# Side-chain swaps in a minibinder against ribonuclease VapC

The target was ribonuclease VapC from a Geodermatophilaceae bacterium.

Target sequence: MTRVLLDANVFLHAIGSDAVLRPACRRVLSMVEAGELVGEASALIVDEIVHVRNRRLGDRQQAVADGTAAAALCLLHPVAQEDVEAAMGLFVEAPRLQMRDAIHAAVARRYGLSVVLSRDRGFDGIPGLRRVDPADVEAIAALVAGSG

Starting binder sequence: MKKEQRERLKKALVERGVEEPVEDVLFILLMDYIAWKKSKVFSSEEELIKRLAKSLNMSEEKVKKLFKAVEEILSE

All structures and binding changes were computed rather than measured, with each outcome reflecting how a model judged that mutant's interface.

## Leucine 66 to alanine, phenylalanine 67 to tryptophan

Both residues lay in the binder's fourth helix, without steady target contact. The mutant was expected to be a stronger binder and became the parent sequence, the basis for further swaps. Neither replacement engaged the target, so contacts did not explain the gain.

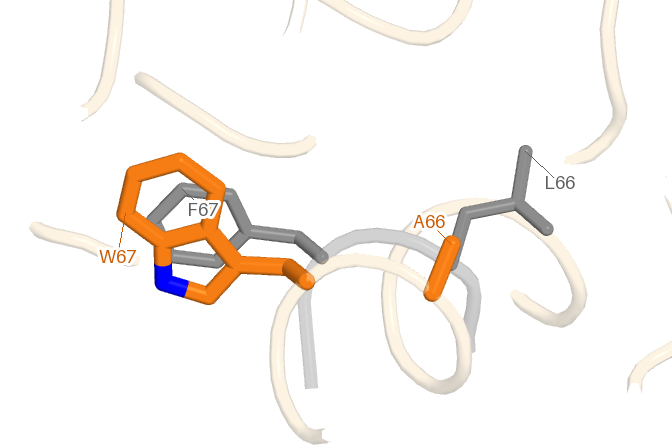
Leucine 66 to alanine and phenylalanine 67 to tryptophan, with old side chains gray, new ones orange and no target residue (blue in other close-ups) near enough to draw. Only one of the repeated predictions is pictured each time, with dashes for its possible hydrogen bonds; the text follows the consensus of the predictions, so the two can differ.

## Lysine 38 to glutamate, arginine 51 to tryptophan

The binder's Lys38, in helix 2, rested on target Ala72, while Arg51, in helix 3, formed a salt bridge with target Asp59 and a hydrogen bond with Gln61. A far weaker binder was expected. No reliable binding arrangement emerged, perhaps partly because tryptophan cannot pair with a negative charge.

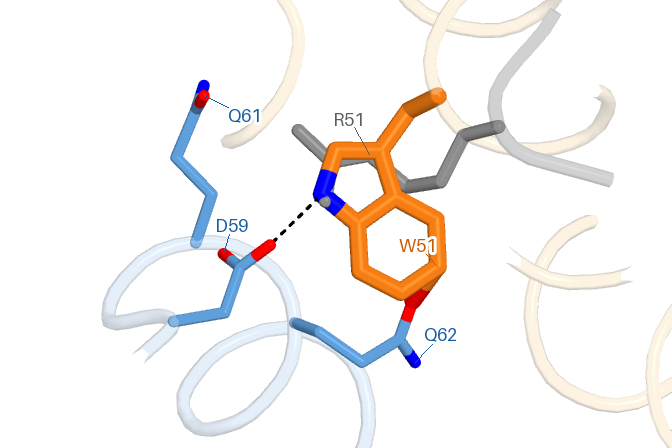
Arginine 51 to tryptophan, with target Asp59, Gln61 and Gln62.

## Phenylalanine 27 to valine, methionine 31 to asparagine

From helix 2, Phe27 lay against target Ala14, Arg26 and Leu29, and Met31 against target Ala69 and Leu73. This mutant was expected to bind more weakly. Val27 reached only Arg26, and Asn31 hydrogen-bonded to target Asp66, probably a poor exchange for the lost nonpolar packing.

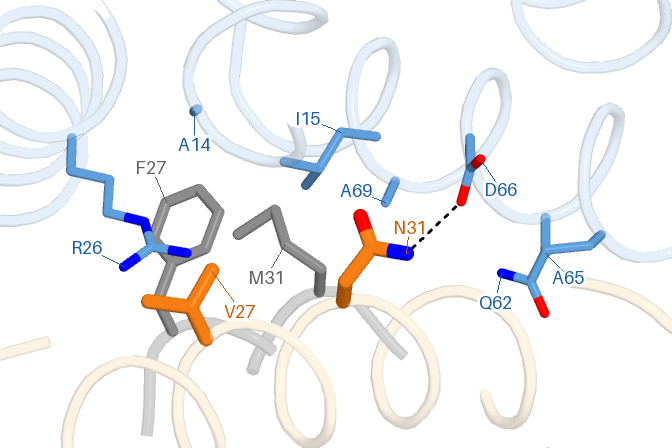
Phenylalanine 27 to valine and methionine 31 to asparagine, with target Ala14, Arg26, Asp66 and Ala69.

## Phenylalanine 27 to tyrosine, phenylalanine 42 to histidine

Phe27 covered the target's Ala14–Arg26–Leu29 patch, and Phe42, in a binder loop, touched target Ala65. The prediction was for a weaker binder. Tyr27 lost Leu29, His42 made no lasting contact, and neighboring Val41 let go of target Gln61 and Val64. Added polarity may have unsettled either site.

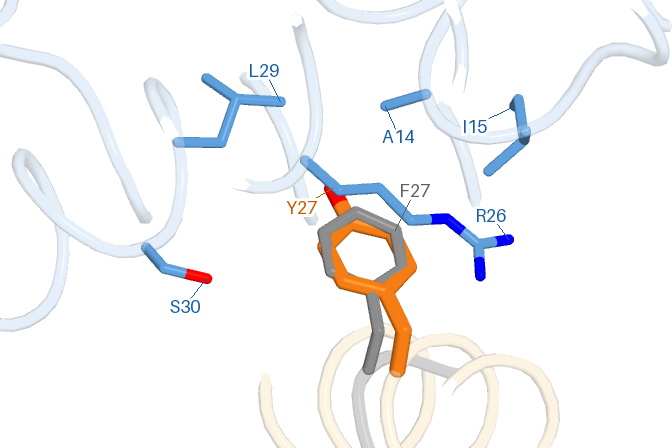
Phenylalanine 27 to tyrosine, with target Ala14, Arg26 and Leu29.

## Arginine 6 to lysine, phenylalanine 27 to leucine

Arg6, in helix 1, formed a salt bridge with target Glu33, while Phe27 occupied its three-residue patch. The mutant was expected to be a comparable binder and was not adopted. Lys6 preserved the bridge. Leu27 touched only target Arg26, but fresh packing by binder Asp24, Leu30 and Met31 may have compensated.

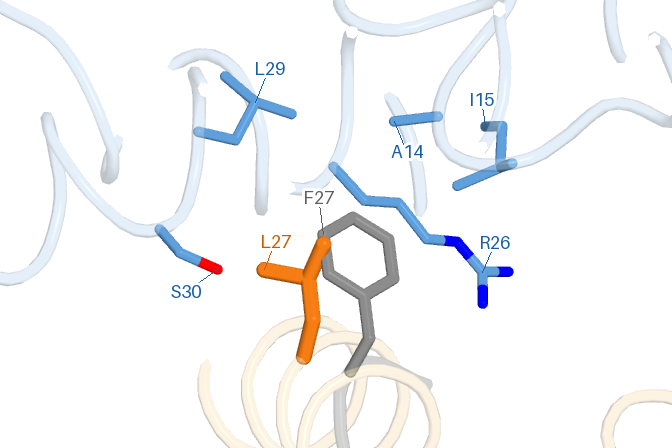
Phenylalanine 27 to leucine, with target Ala14, Arg26 and Leu29.

## Lysine 38 to tryptophan, arginine 51 to histidine

Lys38 leaned on target Ala72, and Arg51 held target Asp59 and Gln61. These swaps were expected to yield a weaker binder. Trp38 still met Ala72, while His51 hydrogen-bonded to Asp59 and lay against Gln61. Losing the salt bridge was a plausible cause, since histidine is shorter and usually uncharged.

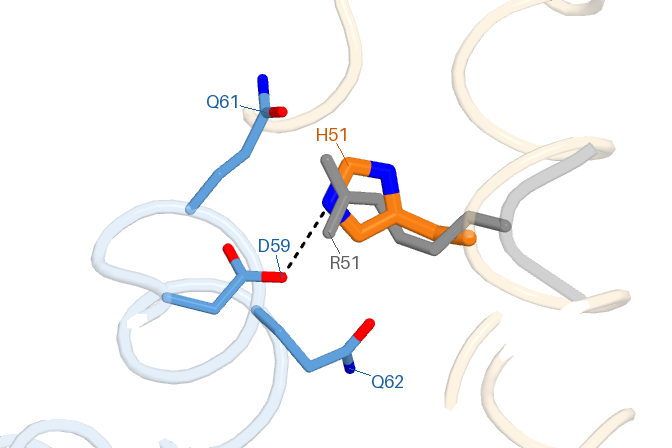
Arginine 51 to histidine, with target Asp59, Gln61 and Gln62.

## Phenylalanine 27 to tyrosine, alanine 35 to aspartate

Phe27 touched target Ala14, Arg26 and Leu29, and Ala35, farther along helix 2, faced target Ala65. Predicted binding fell sharply, and the model could not place the binder confidently. The earlier Tyr27 mutant had still docked, casting suspicion on Asp35, whose charge would face a nonpolar surface.

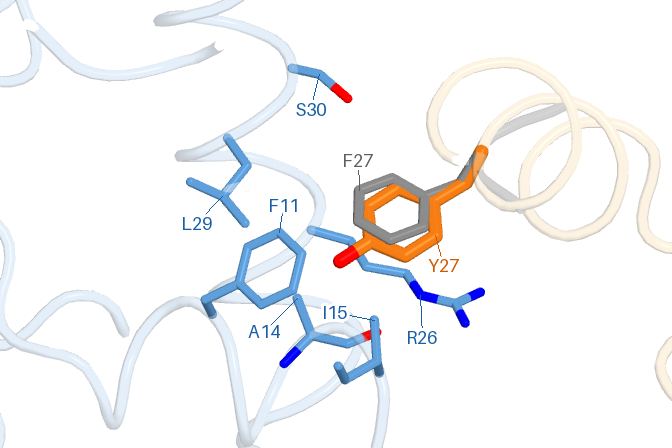
Phenylalanine 27 to tyrosine, overlaid on the parent's pose, with target Ala14, Arg26 and Leu29.

## Arginine 6 to lysine, phenylalanine 27 to aspartate

Arg6 paired with target Glu33, and Phe27 sat on the patch around target Leu29. The mutant was expected to be a much weaker binder, and its placement was uncertain. Because Lys6 had been tolerated alongside Leu27, the likelier cause was aspartate, short and charged, replacing a hydrophobic ring.

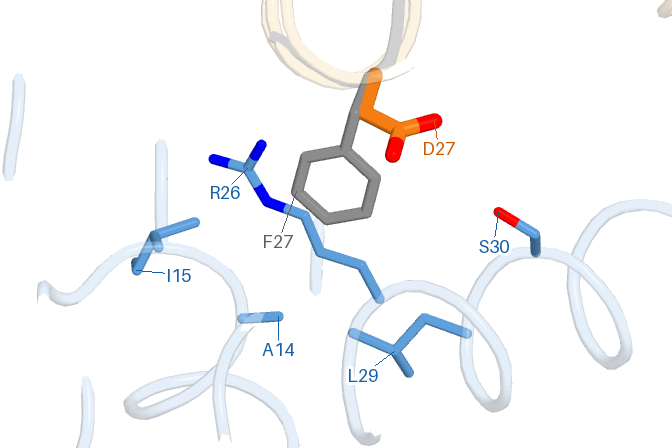
Phenylalanine 27 to aspartate, overlaid on the parent's pose, with target Ala14, Arg26 and Leu29.

## Methionine 31 to arginine, valine 41 to isoleucine

Met31 contacted target Ala69 and Leu73. The loop residue Val41 touched target Gln61, Val64 and Ala65, also making a backbone hydrogen bond to Gln61. A weaker binder was predicted. Arg31 gained a salt bridge with target Asp66 but lost Leu73 and approached the positive target Arg53, while Ile41 lost Ala65. Repulsion and reduced packing may have outweighed the bridge.

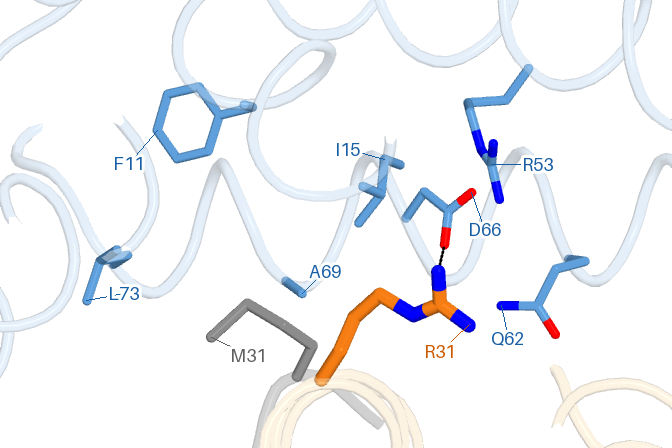
Methionine 31 to arginine, with target Arg53, Asp66, Ala69 and Leu73.

## Arginine 6 to lysine, isoleucine 34 to phenylalanine

Arg6 bridged to target Glu33, and Ile34, in helix 2, nestled against target Ala69 and Leu73. The pair was expected to weaken binding. Lys6 lost the bridge this time, merely grazing target Ser30, and Phe34 only brushed target Ala72. The rigid ring may have fitted poorly where isoleucine had sat.

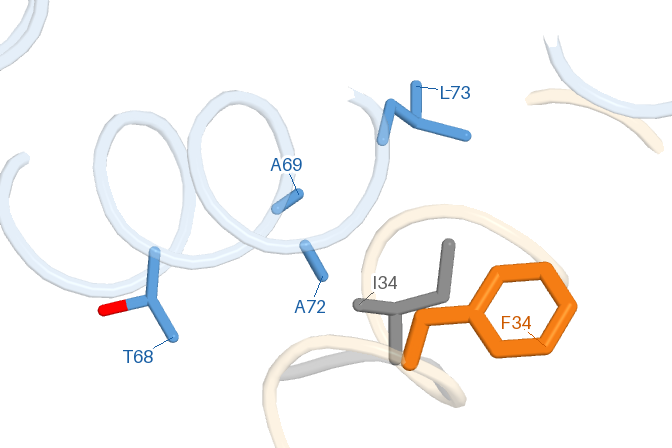
Isoleucine 34 to phenylalanine, with target Ala69, Ala72 and Leu73.

## Alanine 35 to leucine, lysine 38 to glutamate

Ala35 and Lys38 touched Ala65 and Ala72 along one target helix. This mutant was expected to be a far weaker binder, with no dependable docking position. Leucine may have crowded the helices, although Glu38, now present in two mutants that could not be placed, was equally suspect.

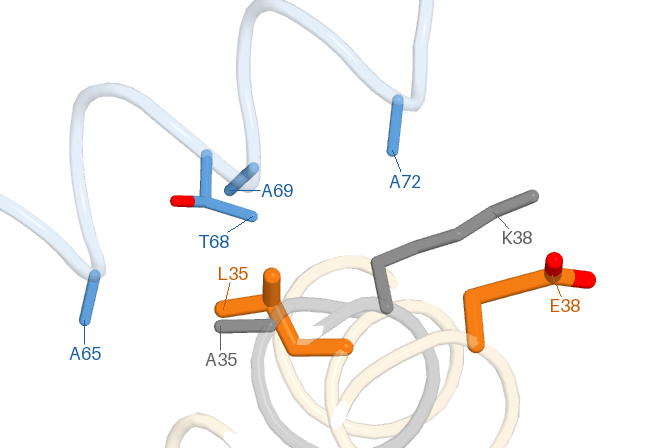
Alanine 35 to leucine and lysine 38 to glutamate, with target Ala65, Thr68, Ala69 and Ala72.

## Lysine 2 to tyrosine, phenylalanine 27 to glutamate

Lys2, in the binder's opening loop, had no consistent target contact, whereas Phe27 met target Ala14, Arg26 and Leu29. Expected binding dropped steeply, and no convincing complex formed. As with aspartate, an acid at position 27 probably suited the largely nonpolar patch badly, despite nearby Arg26.

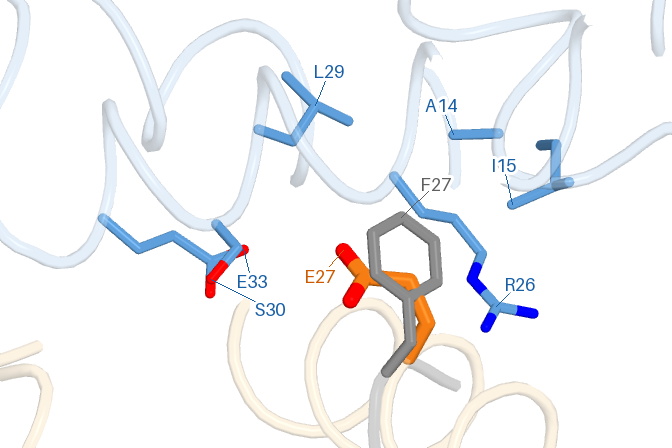
Phenylalanine 27 to glutamate, with target Ala14, Arg26 and Leu29.

## Leucine 30 to isoleucine, aspartate 32 to phenylalanine

In helix 2, Leu30 made no regular target contact, while Asp32 hydrogen-bonded to target Gln62 but lay near the like-charged target Asp66. The mutant was expected to be a stronger binder and became the parent sequence. Ile30 settled against target Glu33, and Phe32 against target Ala65 and Ala69. Binder Lys38 gained a hydrogen bond to the backbone of Ala72, while Val41 lost its bond to Gln61. Replacing repulsion with packing probably helped, although neither swap was tested alone.

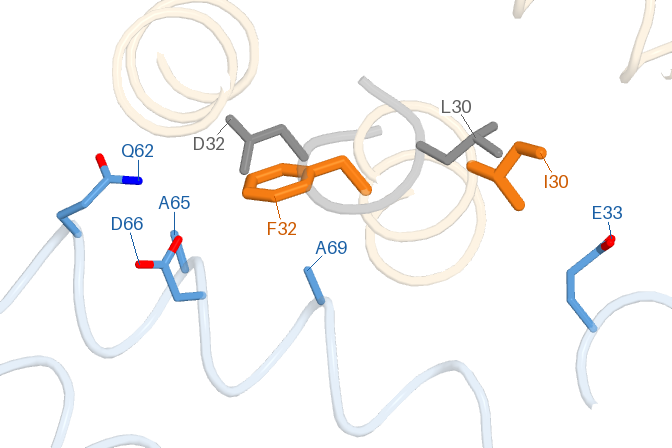
Leucine 30 to isoleucine and aspartate 32 to phenylalanine, with target Glu33, Gln62, Ala65, Asp66 and Ala69.

## Phenylalanine 27 to leucine, alanine 35 to leucine

Phe27 retained its patch, and Ala35 now faced target Thr68 and Ala69. A much weaker binder was expected. Leu27 missed target Ala14, and although Leu35 kept alanine's partners, the binder's Asp24–Arg22 salt bridge and Lys38–Ala72 hydrogen bond to the target disappeared. Leu27 had been tolerated in an earlier parent, suggesting that bulk at position 35 displaced the helix.

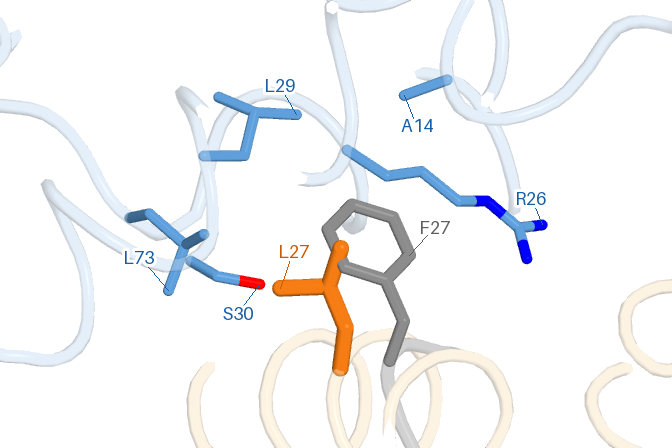
Phenylalanine 27 to leucine, with target Ala14, Arg26 and Leu29.

## Phenylalanine 27 to methionine, phenylalanine 42 to tyrosine

Phe27 lay on target Ala14, Arg26 and Leu29, and Phe42 on target Ala65. The mutant was expected to be a weaker binder. Met27 kept Leu29 but shifted toward target Ser30, Glu33 and Leu73. Tyr42 retained Ala65 and added a hydrogen bond to its backbone, so methionine's departure from Ala14 and Arg26 seemed the likelier cost.

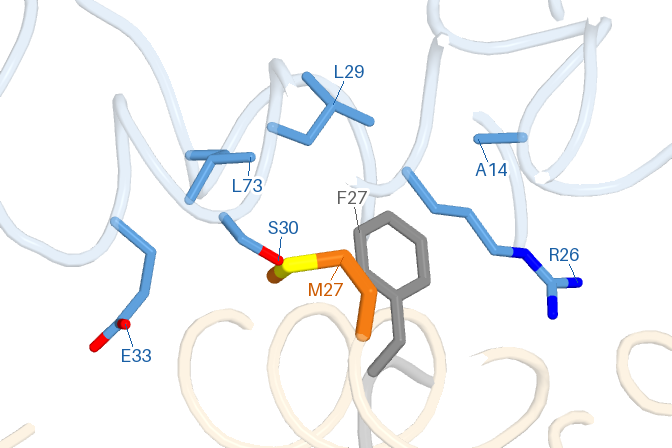
Phenylalanine 27 to methionine, with target Ala14, Arg26, Leu29, Ser30, Glu33 and Leu73.

## Aspartate 24 to glutamine, lysine 54 to isoleucine

Asp24, in helix 2, formed salt bridges with target Arg22 and Arg26. Lys54, in helix 3, paired with target Asp59 and touched Gln62. Together the swaps were expected to give a far weaker binder. Gln24 lay against target Pro23 and Arg26, and Ile54 against Gln62, but neither was charged. Removing salt bridges at both ends of the interface probably explained the drop.

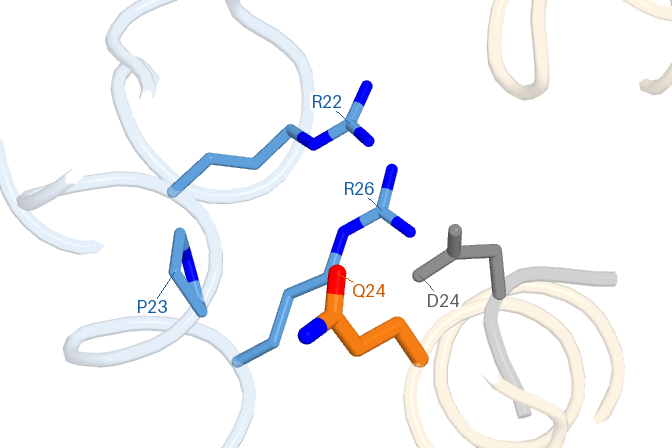
Aspartate 24 to glutamine, with target Arg22, Pro23 and Arg26.

## Phenylalanine 27 to glutamine, arginine 51 to serine

Phe27 held its usual patch, while Arg51 bridged to target Asp59, touched Gln61, Gln62 and Ala65, and hydrogen-bonded to Gln62. Binding was predicted to be much weaker. Gln27 reached only target Leu29 and Ser30, Ser51 kept just a backbone hydrogen bond to Gln62, and binder Asp24 lost both salt bridges. Two separate anchors had apparently loosened together.

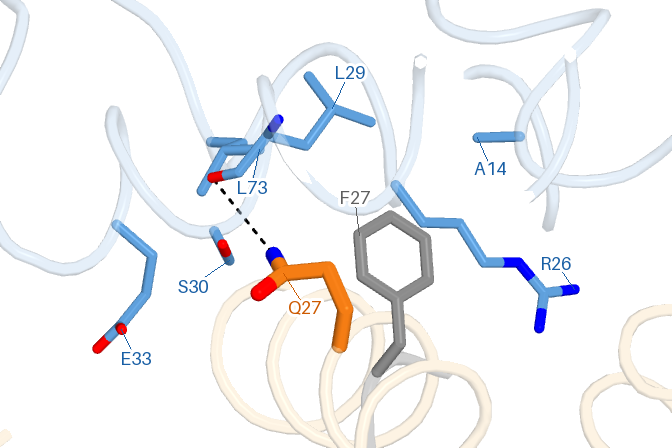
Phenylalanine 27 to glutamine, with target Ala14, Arg26, Leu29 and Ser30.

## Phenylalanine 42 to tyrosine, valine 63 to alanine

Phe42 touched target Ala65, whereas Val63, in helix 4, had no stable target contact. The mutant was expected to be a stronger binder and became the parent sequence. Tyr42 kept Ala65 and hydrogen-bonded to target Gln62, while Ala63 stayed off the interface. The binder also shifted: Phe32 moved onto Gln62, Ile34 gained target Ala69 and Leu73, and Asp24 released target Arg22. The hydroxyl may have helped, but its contribution could not be separated from that of Ala63.

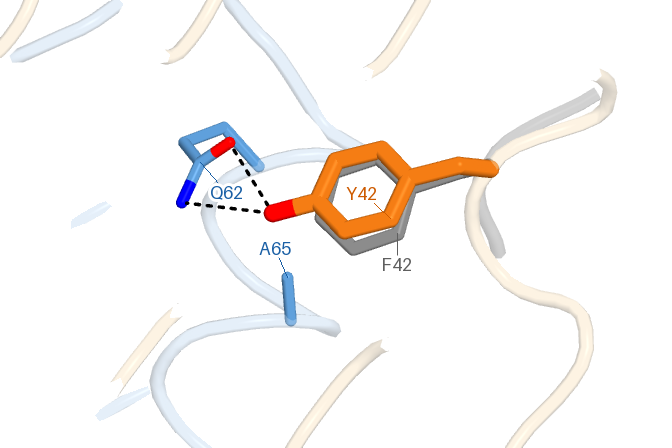
Phenylalanine 42 to tyrosine, with the previous binder overlaid on the new pose, beside target Gln62 and Ala65.

## Arginine 6 to tyrosine, phenylalanine 27 to tyrosine

Arg6 still paired with target Glu33, and Phe27 with the Ala14–Arg26–Leu29 patch. The expectation was a far weaker binder. Tyr6 made no sustained contact, Tyr27 again lost Leu29, and binder Ile30 left Glu33. Those losses presumably outweighed the restored bridge from binder Asp24 to target Arg22.

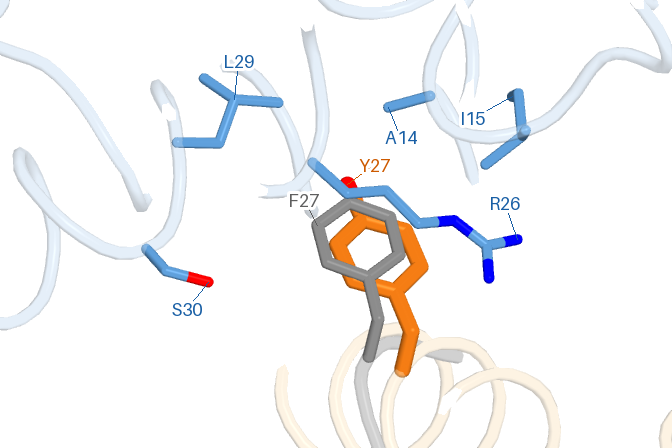
Phenylalanine 27 to tyrosine, with target Ala14, Arg26 and Leu29.

## The final design and the target's preferences

The best design carried six swaps: leucine 30 to isoleucine, aspartate 32 to phenylalanine, phenylalanine 42 to tyrosine, valine 63 to alanine, leucine 66 to alanine and phenylalanine 67 to tryptophan. Its interface was modelled confidently, and it was expected to be a far stronger binder than the starting sequence.

Final sequence: MKKEQRERLKKALVERGVEEPVEDVLFILIMFYIAWKKSKVYSSEEELIKRLAKSLNMSEEKAKKAWKAVEEILSE

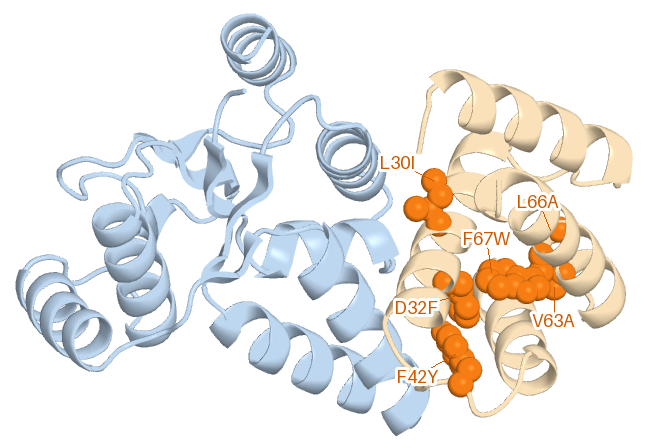
The final complex, with the target pale blue, the binder pale orange and side chains differing from the start as orange spheres.

Because swaps came in pairs, individual preferences remained inferences. The predictions favored a hydrophobic face on binder helix 2: Phe27 against target Ala14, Arg26 and Leu29, Met31 and Ile34 against target Ala69 and Leu73, and a small alanine at 35. They also favored Ile30 beside target Glu33, Phe32 and Tyr42 near target Gln62, and Val41 against target Gln61, Val64 and Ala65. Around this core, they favored complementary charges, with binder Arg6, Asp24 and Arg51 meeting target Glu33, Arg26 and Asp59, and retention of binder Lys38 and Lys54.

The predictions argued against acids at binder positions 27, 32, 35 and 38, added bulk at 34 or 35, polar or charged replacements at 31, and removal of the flanking charges, even where a swap offered a new hydrogen bond.